# Fitting a minibinder to a cupredoxin-like domain

A proline flanked by two histidines marks this site on an EfeO-type cupredoxin-like domain-containing protein from Rhodospirillales. Here an 80-residue, three-helix binder meets a surface made mostly of loops. All structures and binding changes below are computational predictions, not experimental observations.

Target: MRRLFLGGLAATLLLAFAPPSRGAEAPTVTVAIDNFTFEPAVLHVAPGTTVVWVNHDDIPHSVVLGAIGVHSRTLDTDGRFEHRFDKAGTFGYICGLHPHMKGQVVVEP

Starting binder: SFEEFEKKYGEYFDNFIKFSKEDLETIVKSYEYIIKNPDKEIYRKFLKDYILYLEWLKKRYKGFSKKFENLIEKLKKILQ

This is the structural model for those sequences.
């Protein structure tokens, strides 16, 4: 029985890394695209985490996860892109419009 | 240099991205915004990289050559 985190997760510290819990809902973590930067630039998550990118800039951006062949459409202001990371590993990505904007998702076992 | 850009980014774009006309127009507009805001420090930090990327795009998308060349020229003036 994993009452685990039932009540405690109301506060959900989602911590600097999503805990590896598999409750009724998979964890979701947000990366902000703001001022030509991915924030946080390096994100640590558990396997099964869905990462959501949200563009807060007045300029369009995109997310290109080249090593796994995943890329978003162009994201206008408030545009969103989601990807679920099921395997442990380190996944670098760039903006396809401004390739010097770099980020990284670290999925810890 | 162009070779440096190709080494860092070429496989990303060659394997995963083909830009439509609409995408290229969006790229042009994003760099026009950068040019209109030349005092923003984050933009100044990457001016040389922007020029290299636009030179690379100019080679790949001949129908947008003049638009990219105009942007490159303006960015080079800011870089001075």
């Amino acid at each position: 029985m994993r009452r685990l985190f039932l009540g405690g997760l109301a506060a959900t510290l989602l911590l600097a890394f999503a805990p590896p819990s598999r409750g009724a809902e998979a964890p979701t973590v947000t990366v902000a695209i703001d001022n030509f930067t991915f924030e946080p630039a390096v994100l640590h998550v558990a396997p099964g985490t869905t990462v959501v990118w949200v563009n807060h800039d007045d300029i369009p951006h995109s997310v290109v996860l080249g090593a796994i062949g995943v890329h978003s459409r162009t994201l206008d202001t408030d545009g969103r892109f989601e990807h679920r990371f099921d395997k442990a590993g380190t996944f670098g990505y760039i903006c396809g419009l401004h390739p010097h904007m770099k980020g990284q998702v670290v999925v810890e076992p | 240099s162009f070779e440096e850009f190709e080494k860092k980014y070429g496989e990303y774009f060659d394997n995963f991205i083909k830009f439509s006309k609409e995408d290229l127009e969006t790229i042009v507009k994003s760099y026009e915004y950068i040019i209109k805001n030349p005092d923003k420090e984050i933009y100044r930090k990457f001016l040389k990289d922007y020029i290299l990327y636009l030179e690379w795009l100019k080679k790949r998308y001949k129908g947008f050559s003049k638009k990219f060349e105009n942007l490159i020229e303006k960015l080079k003036k800011i870089l001075q």

Each variant is compared with the template, the best design so far. Changes always refer to binder residues.

## 1. D23T/I27R/K40L/Y53S

Q: What comes of changes spread over helices 2 and 3 and a loop?

A: A large predicted loss, with no reliable placement of the binder. The starting Tyr53 hydrogen-bonds to the target's Gly96 backbone and lies against Leu97 and Pro99, while the other replaced residues contribute little contact. Losing that ring is a plausible cause, though it is not isolated.

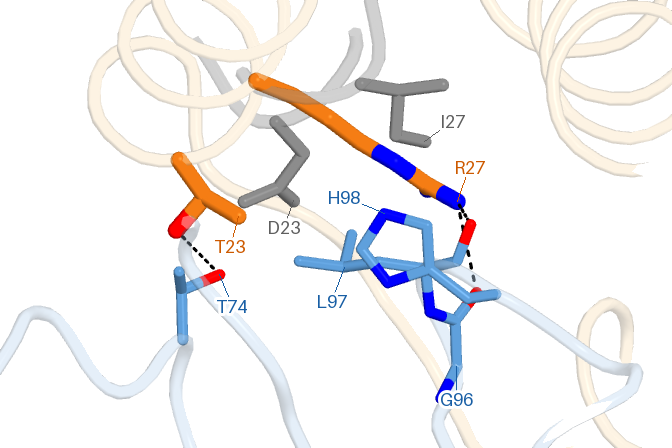
I27R and D23T near target Thr74, Gly96, Leu97 and His98, with old side chains gray, new ones orange and target residues blue. Only one of the repeated predictions is pictured each time, with dashes for its possible hydrogen bonds; the text goes by what most predictions agree on, which may be fewer bonds.

## 2. F16L/D23E

Q: How do a smaller loop residue and a longer acid in helix 2 fare?

A: Predicted affinity is higher, and this becomes the template. Leu16 meets target Gly69, where phenylalanine met Gly66. Glu23 hydrogen-bonds to target His71, which aspartate did not. The extra methylene may supply the reach, but the changes share the credit.

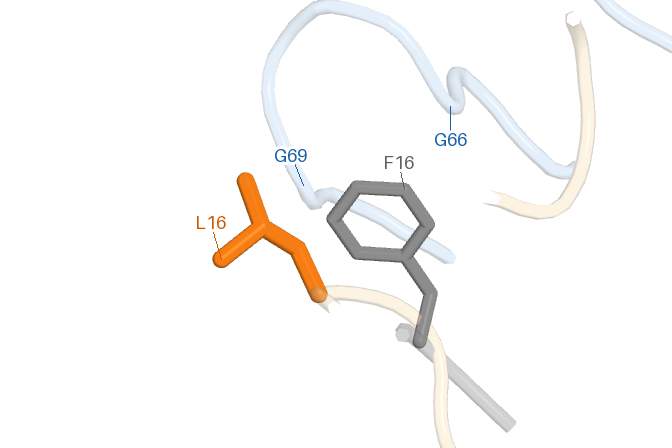
F16L beside target Gly66 and Gly69.

## 3. Y9L/F13I/I17L/Y53F

Q: Can four hydrophobic replacements be made at once?

A: The variant ranks far worse and has no dependable binding mode. It alters the side chains covering the target's Pro99, Ile94 and Val64, and removes the hydroxyl Tyr53 can offer the Gly96 backbone. Hydrophobicity alone seems insufficient.

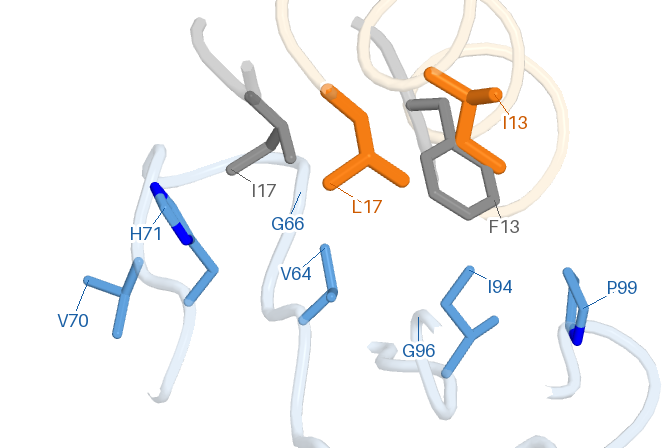
I17L and F13I with target Val64, His71, Ile94 and nearby residues.

## 4. K18Y

Q: What does a ring do at this loop position?

A: The ranking is essentially unchanged, so the template stays. Lysine and tyrosine both only graze target His71, leaving the ring little to work with.

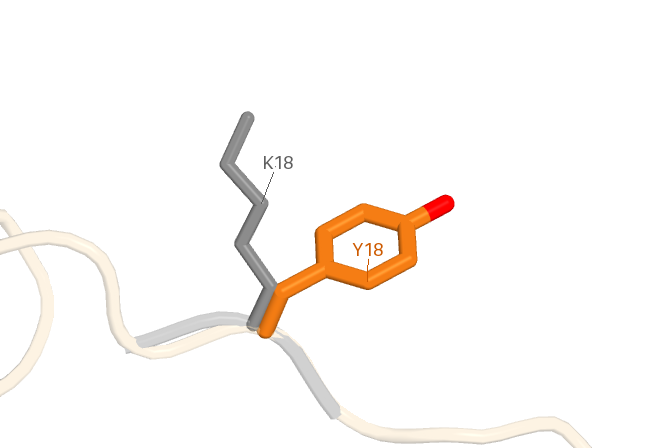
K18Y, with no target residue close enough to draw.

## 5. Y9F/I27R

Q: What if helix 1 drops a hydroxyl and helix 2 adds a charge?

A: Predicted affinity holds about level, and neither change is kept. Phe9 retains target Pro99 but loses His100 and Lys102. Arg27 keeps isoleucine's contact with target Leu97 and adds a hydrogen bond to the Gly96 backbone. The effects may cancel, or both may be small.

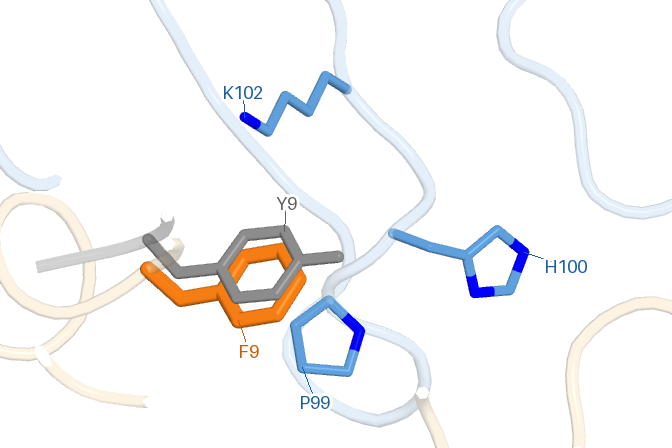
Y9F beside target Pro99, His100 and Lys102.

## 6. I27Y/Y31D

Q: Can helix 2 add one tyrosine and give up another?

A: The modelled interaction gets far weaker, and the binder's position becomes uncertain. In the template, Ile27 rests on target Leu97 and Tyr31 hydrogen-bonds to its backbone. Aspartate is short and normally cannot donate a hydrogen bond, while a ring at 27 may crowd the site.

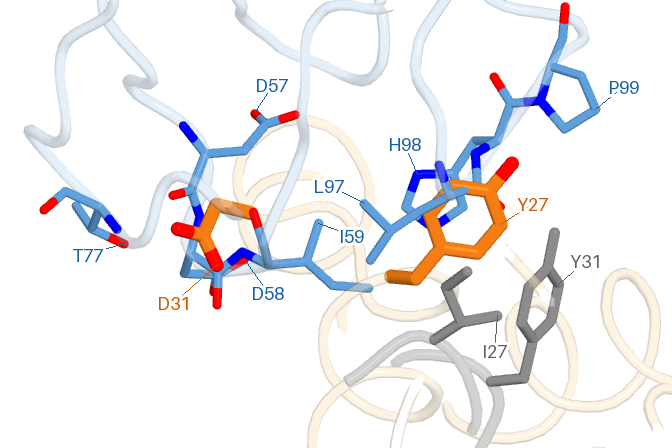
I27Y and Y31D laid onto the template's pose, near target Asp58, Ile59, Leu97 and His98.

## 7. F46M

Q: Can methionine stand in for a helix 3 phenylalanine?

A: This variant is predicted to bind more weakly. Both side chains touch target His100, but a flat ring may fit the imidazole better than a flexible chain. Binder Ile17 and Phe19 also lose contacts around target Gly69 to His71.

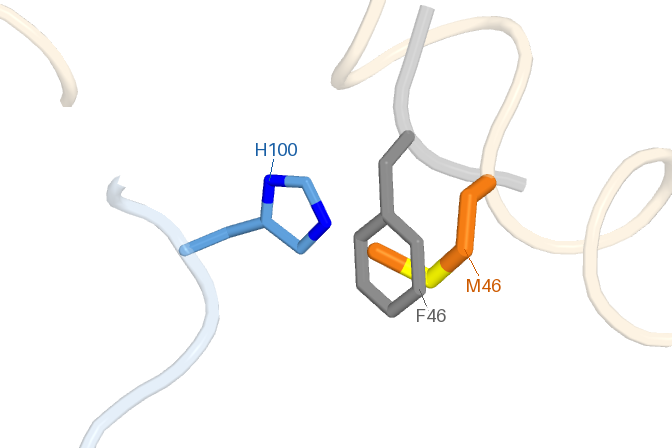
F46M beside target His100.

## 8. K8Y/E11K/K18Y/Y33E

Q: What follows when charges and tyrosines are rearranged across helix 1, the loop and helix 2?

A: A large predicted gain, and all four changes enter the template. The local contacts do not explain it: position 8 trades a backbone hydrogen bond with target Lys102 for a glancing touch, Lys11 makes no lasting contact, Tyr18 stays marginal, and Glu33 gives up target Ile59. Elsewhere, binder Phe13 gains target Val64 and binder Tyr50 hydrogen-bonds to target His100, so the benefit may be indirect.

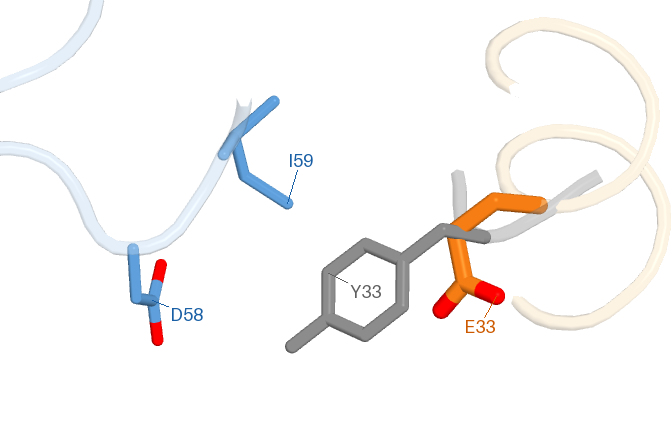
Y33E near target Asp58 and Ile59.

## 9. F5T/Y8L/Y12F/Y43A

Q: What happens when four aromatics in helices 1 and 3 are trimmed?

A: Predicted affinity is much lower. Thr5 lets go of target Pro99, Leu8 of Lys102, and Ala43 of Phe36. Phe12 still covers the target's Gly92 to Ile94 strand but loses Lys102 and a backbone hydrogen bond with Gly66. The losses probably add up.

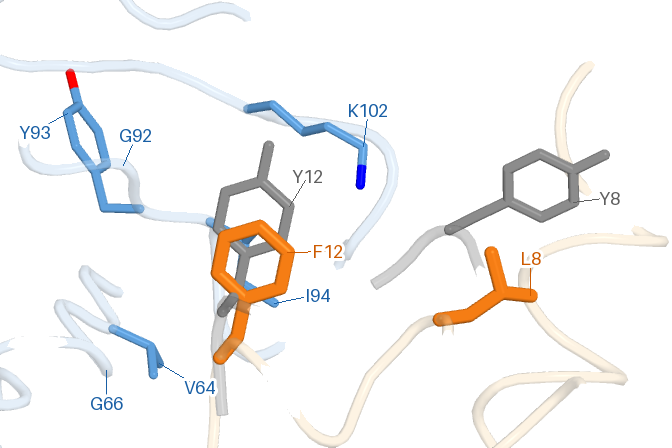
Y12F and Y8L near target Gly66, Gly92, Tyr93, Ile94 and Lys102.

## 10. G10S

Q: Does a small side chain in place of a helix 1 glycine matter?

A: The variant ranks worse. Neither residue makes lasting contact with the target, yet binder Phe5 loses target Pro99 and binder Tyr53 loses target Leu97, despite some new contacts nearby. Serine may nudge how helix 1 sits.

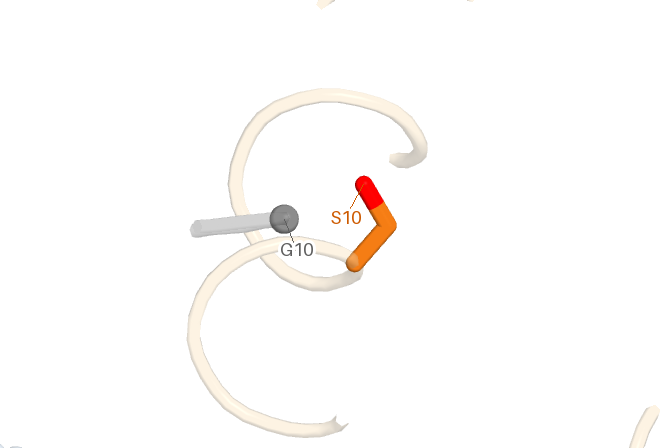
G10S, with no target residue within drawing range.

## 11. F5Q/Y12S

Q: Can polar residues replace two rings in helix 1?

A: The predicted loss is large, and no trustworthy complex emerges. Phe5 covered target Pro99, and Tyr12 lay across Gly92, Tyr93 and Ile94. Glutamine and serine presumably cover these largely nonpolar surfaces poorly.

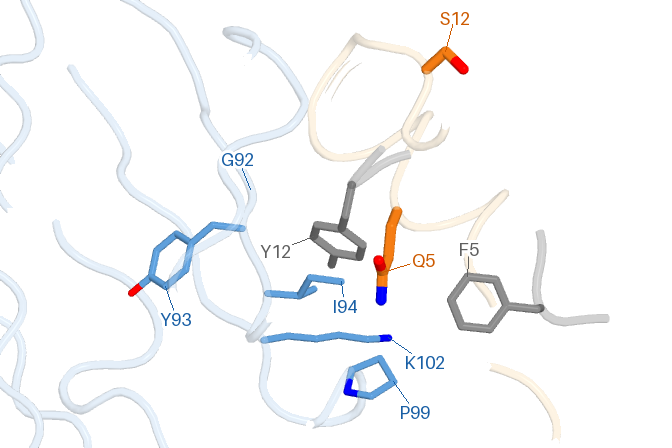
Y12S and F5Q laid onto the template's pose, near target Gly92, Tyr93, Ile94, Pro99 and Lys102.

## 12. Y12Q/F19H/I42V/Y53S

Q: How does the binder respond to three polar replacements and a smaller aliphatic one?

A: It is predicted to bind far more weakly, in a shifted pose. Gln12 leaves the target strand, His19 moves from target Val64 and His71 to Gly96, and Val42 from Phe36 to Asn35. Ser53 abandons target Gly96, Leu97 and Pro99 for the His100 backbone. New backbone hydrogen bonds from His19 and Ser53 apparently cannot offset the lost packing.

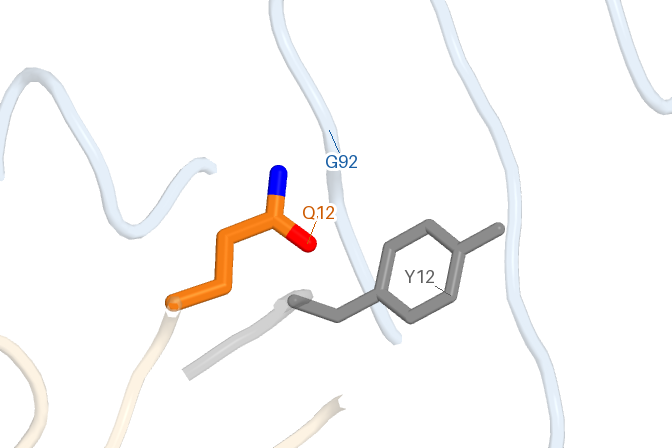
Y12Q near target Gly92, with the old binder laid onto the new pose.

## 13. Y8S/Y9F/F13M/N15S

Q: What about smaller side chains in helix 1 and the following loop?

A: The modelled interaction gets much weaker. Ser8 stays marginal, Phe9 exchanges target His100 and Lys102 for Ile94, and Met13 loses target Val64. Ser15 drops asparagine's hydrogen bonds to the target's Gly66 and Ala67 backbone. Y9F appeared in a neutral variant, so the other changes are likelier causes.

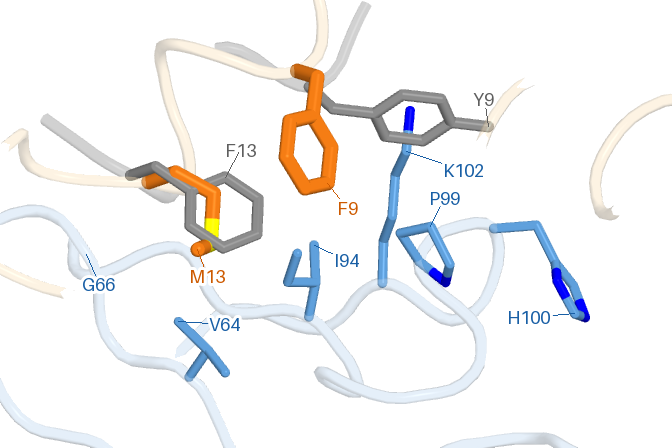
Y9F and F13M with target Val64, Ile94, Pro99, His100 and Lys102.

## 14. E23L

Q: What does leucine do in place of this helix 2 glutamate?

A: The result is a large predicted loss. Leu23 finds target Leu97 but cannot hydrogen-bond to His71, and binder Ile17 slips off target Gly66 and Gly69. This single change suggests that the polar link helps seat the neighboring loop.

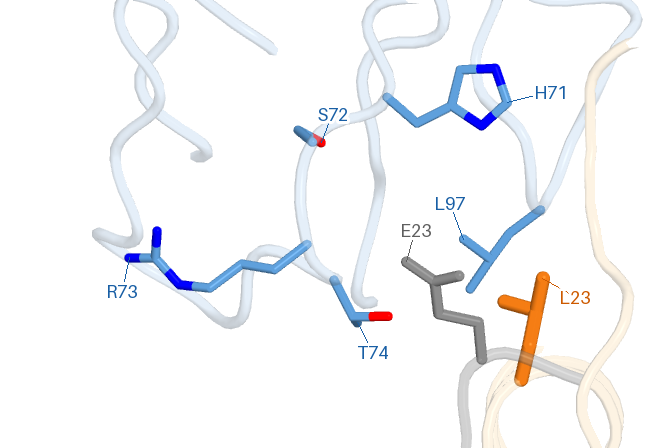
E23L among target His71, Ser72, Arg73, Thr74 and Leu97.

## 15. E23D/Y43F

Q: How do two conservative swaps in helices 2 and 3 compare?

A: They rank far worse. Phe43 keeps tyrosine's contact with target Phe36, whereas Asp23 loses the bond to His71. As with leucine, the missing bond is a likely cause, though Y43F may contribute.

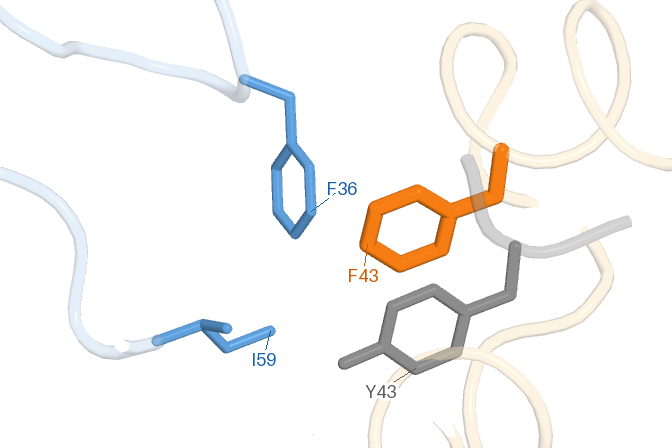
Y43F beside target Phe36 and Ile59.

## 16. Y9I

Q: What does a branched aliphatic side chain do here in helix 1?

A: The variant is predicted to bind more tightly, and the change is kept. Ile9 only brushes target Ile94 and Pro99, where tyrosine lay against Pro99, His100 and Lys102. However, binder Tyr8 now hydrogen-bonds to the target's Pro99 backbone and rests on Lys102. The smaller residue may make room for its neighbor.

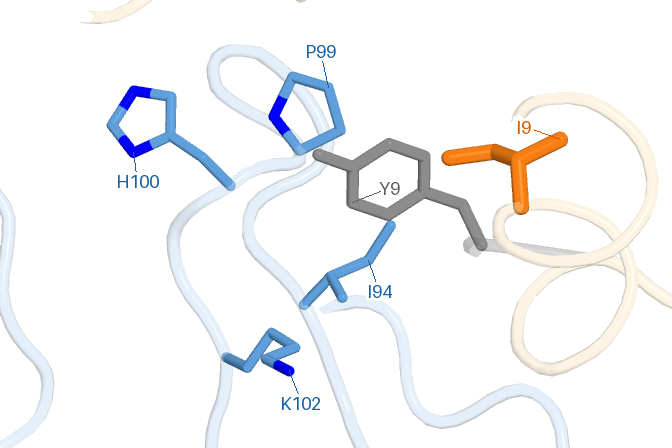
Y9I with target Ile94, Pro99, His100 and Lys102.

## What this target wants

The best design carries K8Y/Y9I/E11K/F16L/K18Y/D23E/Y33E. It ranks far better than the start, with a confidently modelled interface.

Final binder: SFEEFEKYIGKYFDNLIYFSKEELETIVKSYEEIIKNPDKEIYRKFLKDYILYLEWLKKRYKGFSKKFENLIEKLKKILQ

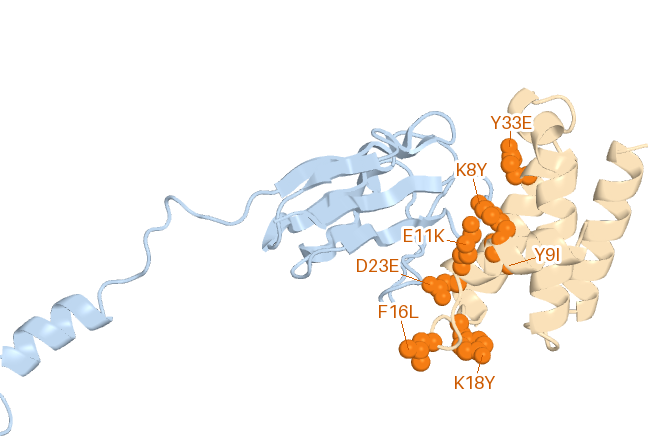
The final complex, with the target pale blue, the binder pale orange and changed side chains as orange spheres.

The predictions favor aromatic cover around the target's Pro99 and His100: binder Phe5 and Tyr53 on the proline, Phe46 and Tyr50 on the histidine. Binder Tyr12, Phe13, Ile17 and Phe19 provide broad hydrophobic contact across target Ile94 and Val64, while binder Ile42 and Tyr43 meet target Phe36. Most of these assignments rest on contacts and grouped changes.

For polar contacts, the predictions favor glutamate at binder position 23, long enough to reach target His71, and tyrosines at 8, 31 and 53 that bond to the target's Pro99, Leu97 and Gly96 backbone. Beside Tyr8, isoleucine is preferred to tyrosine at 9.

They disfavor leucine and probably aspartate at 23, serine at 10, methionine at 46, and small or polar replacements for the rings at 5, 12 and 53.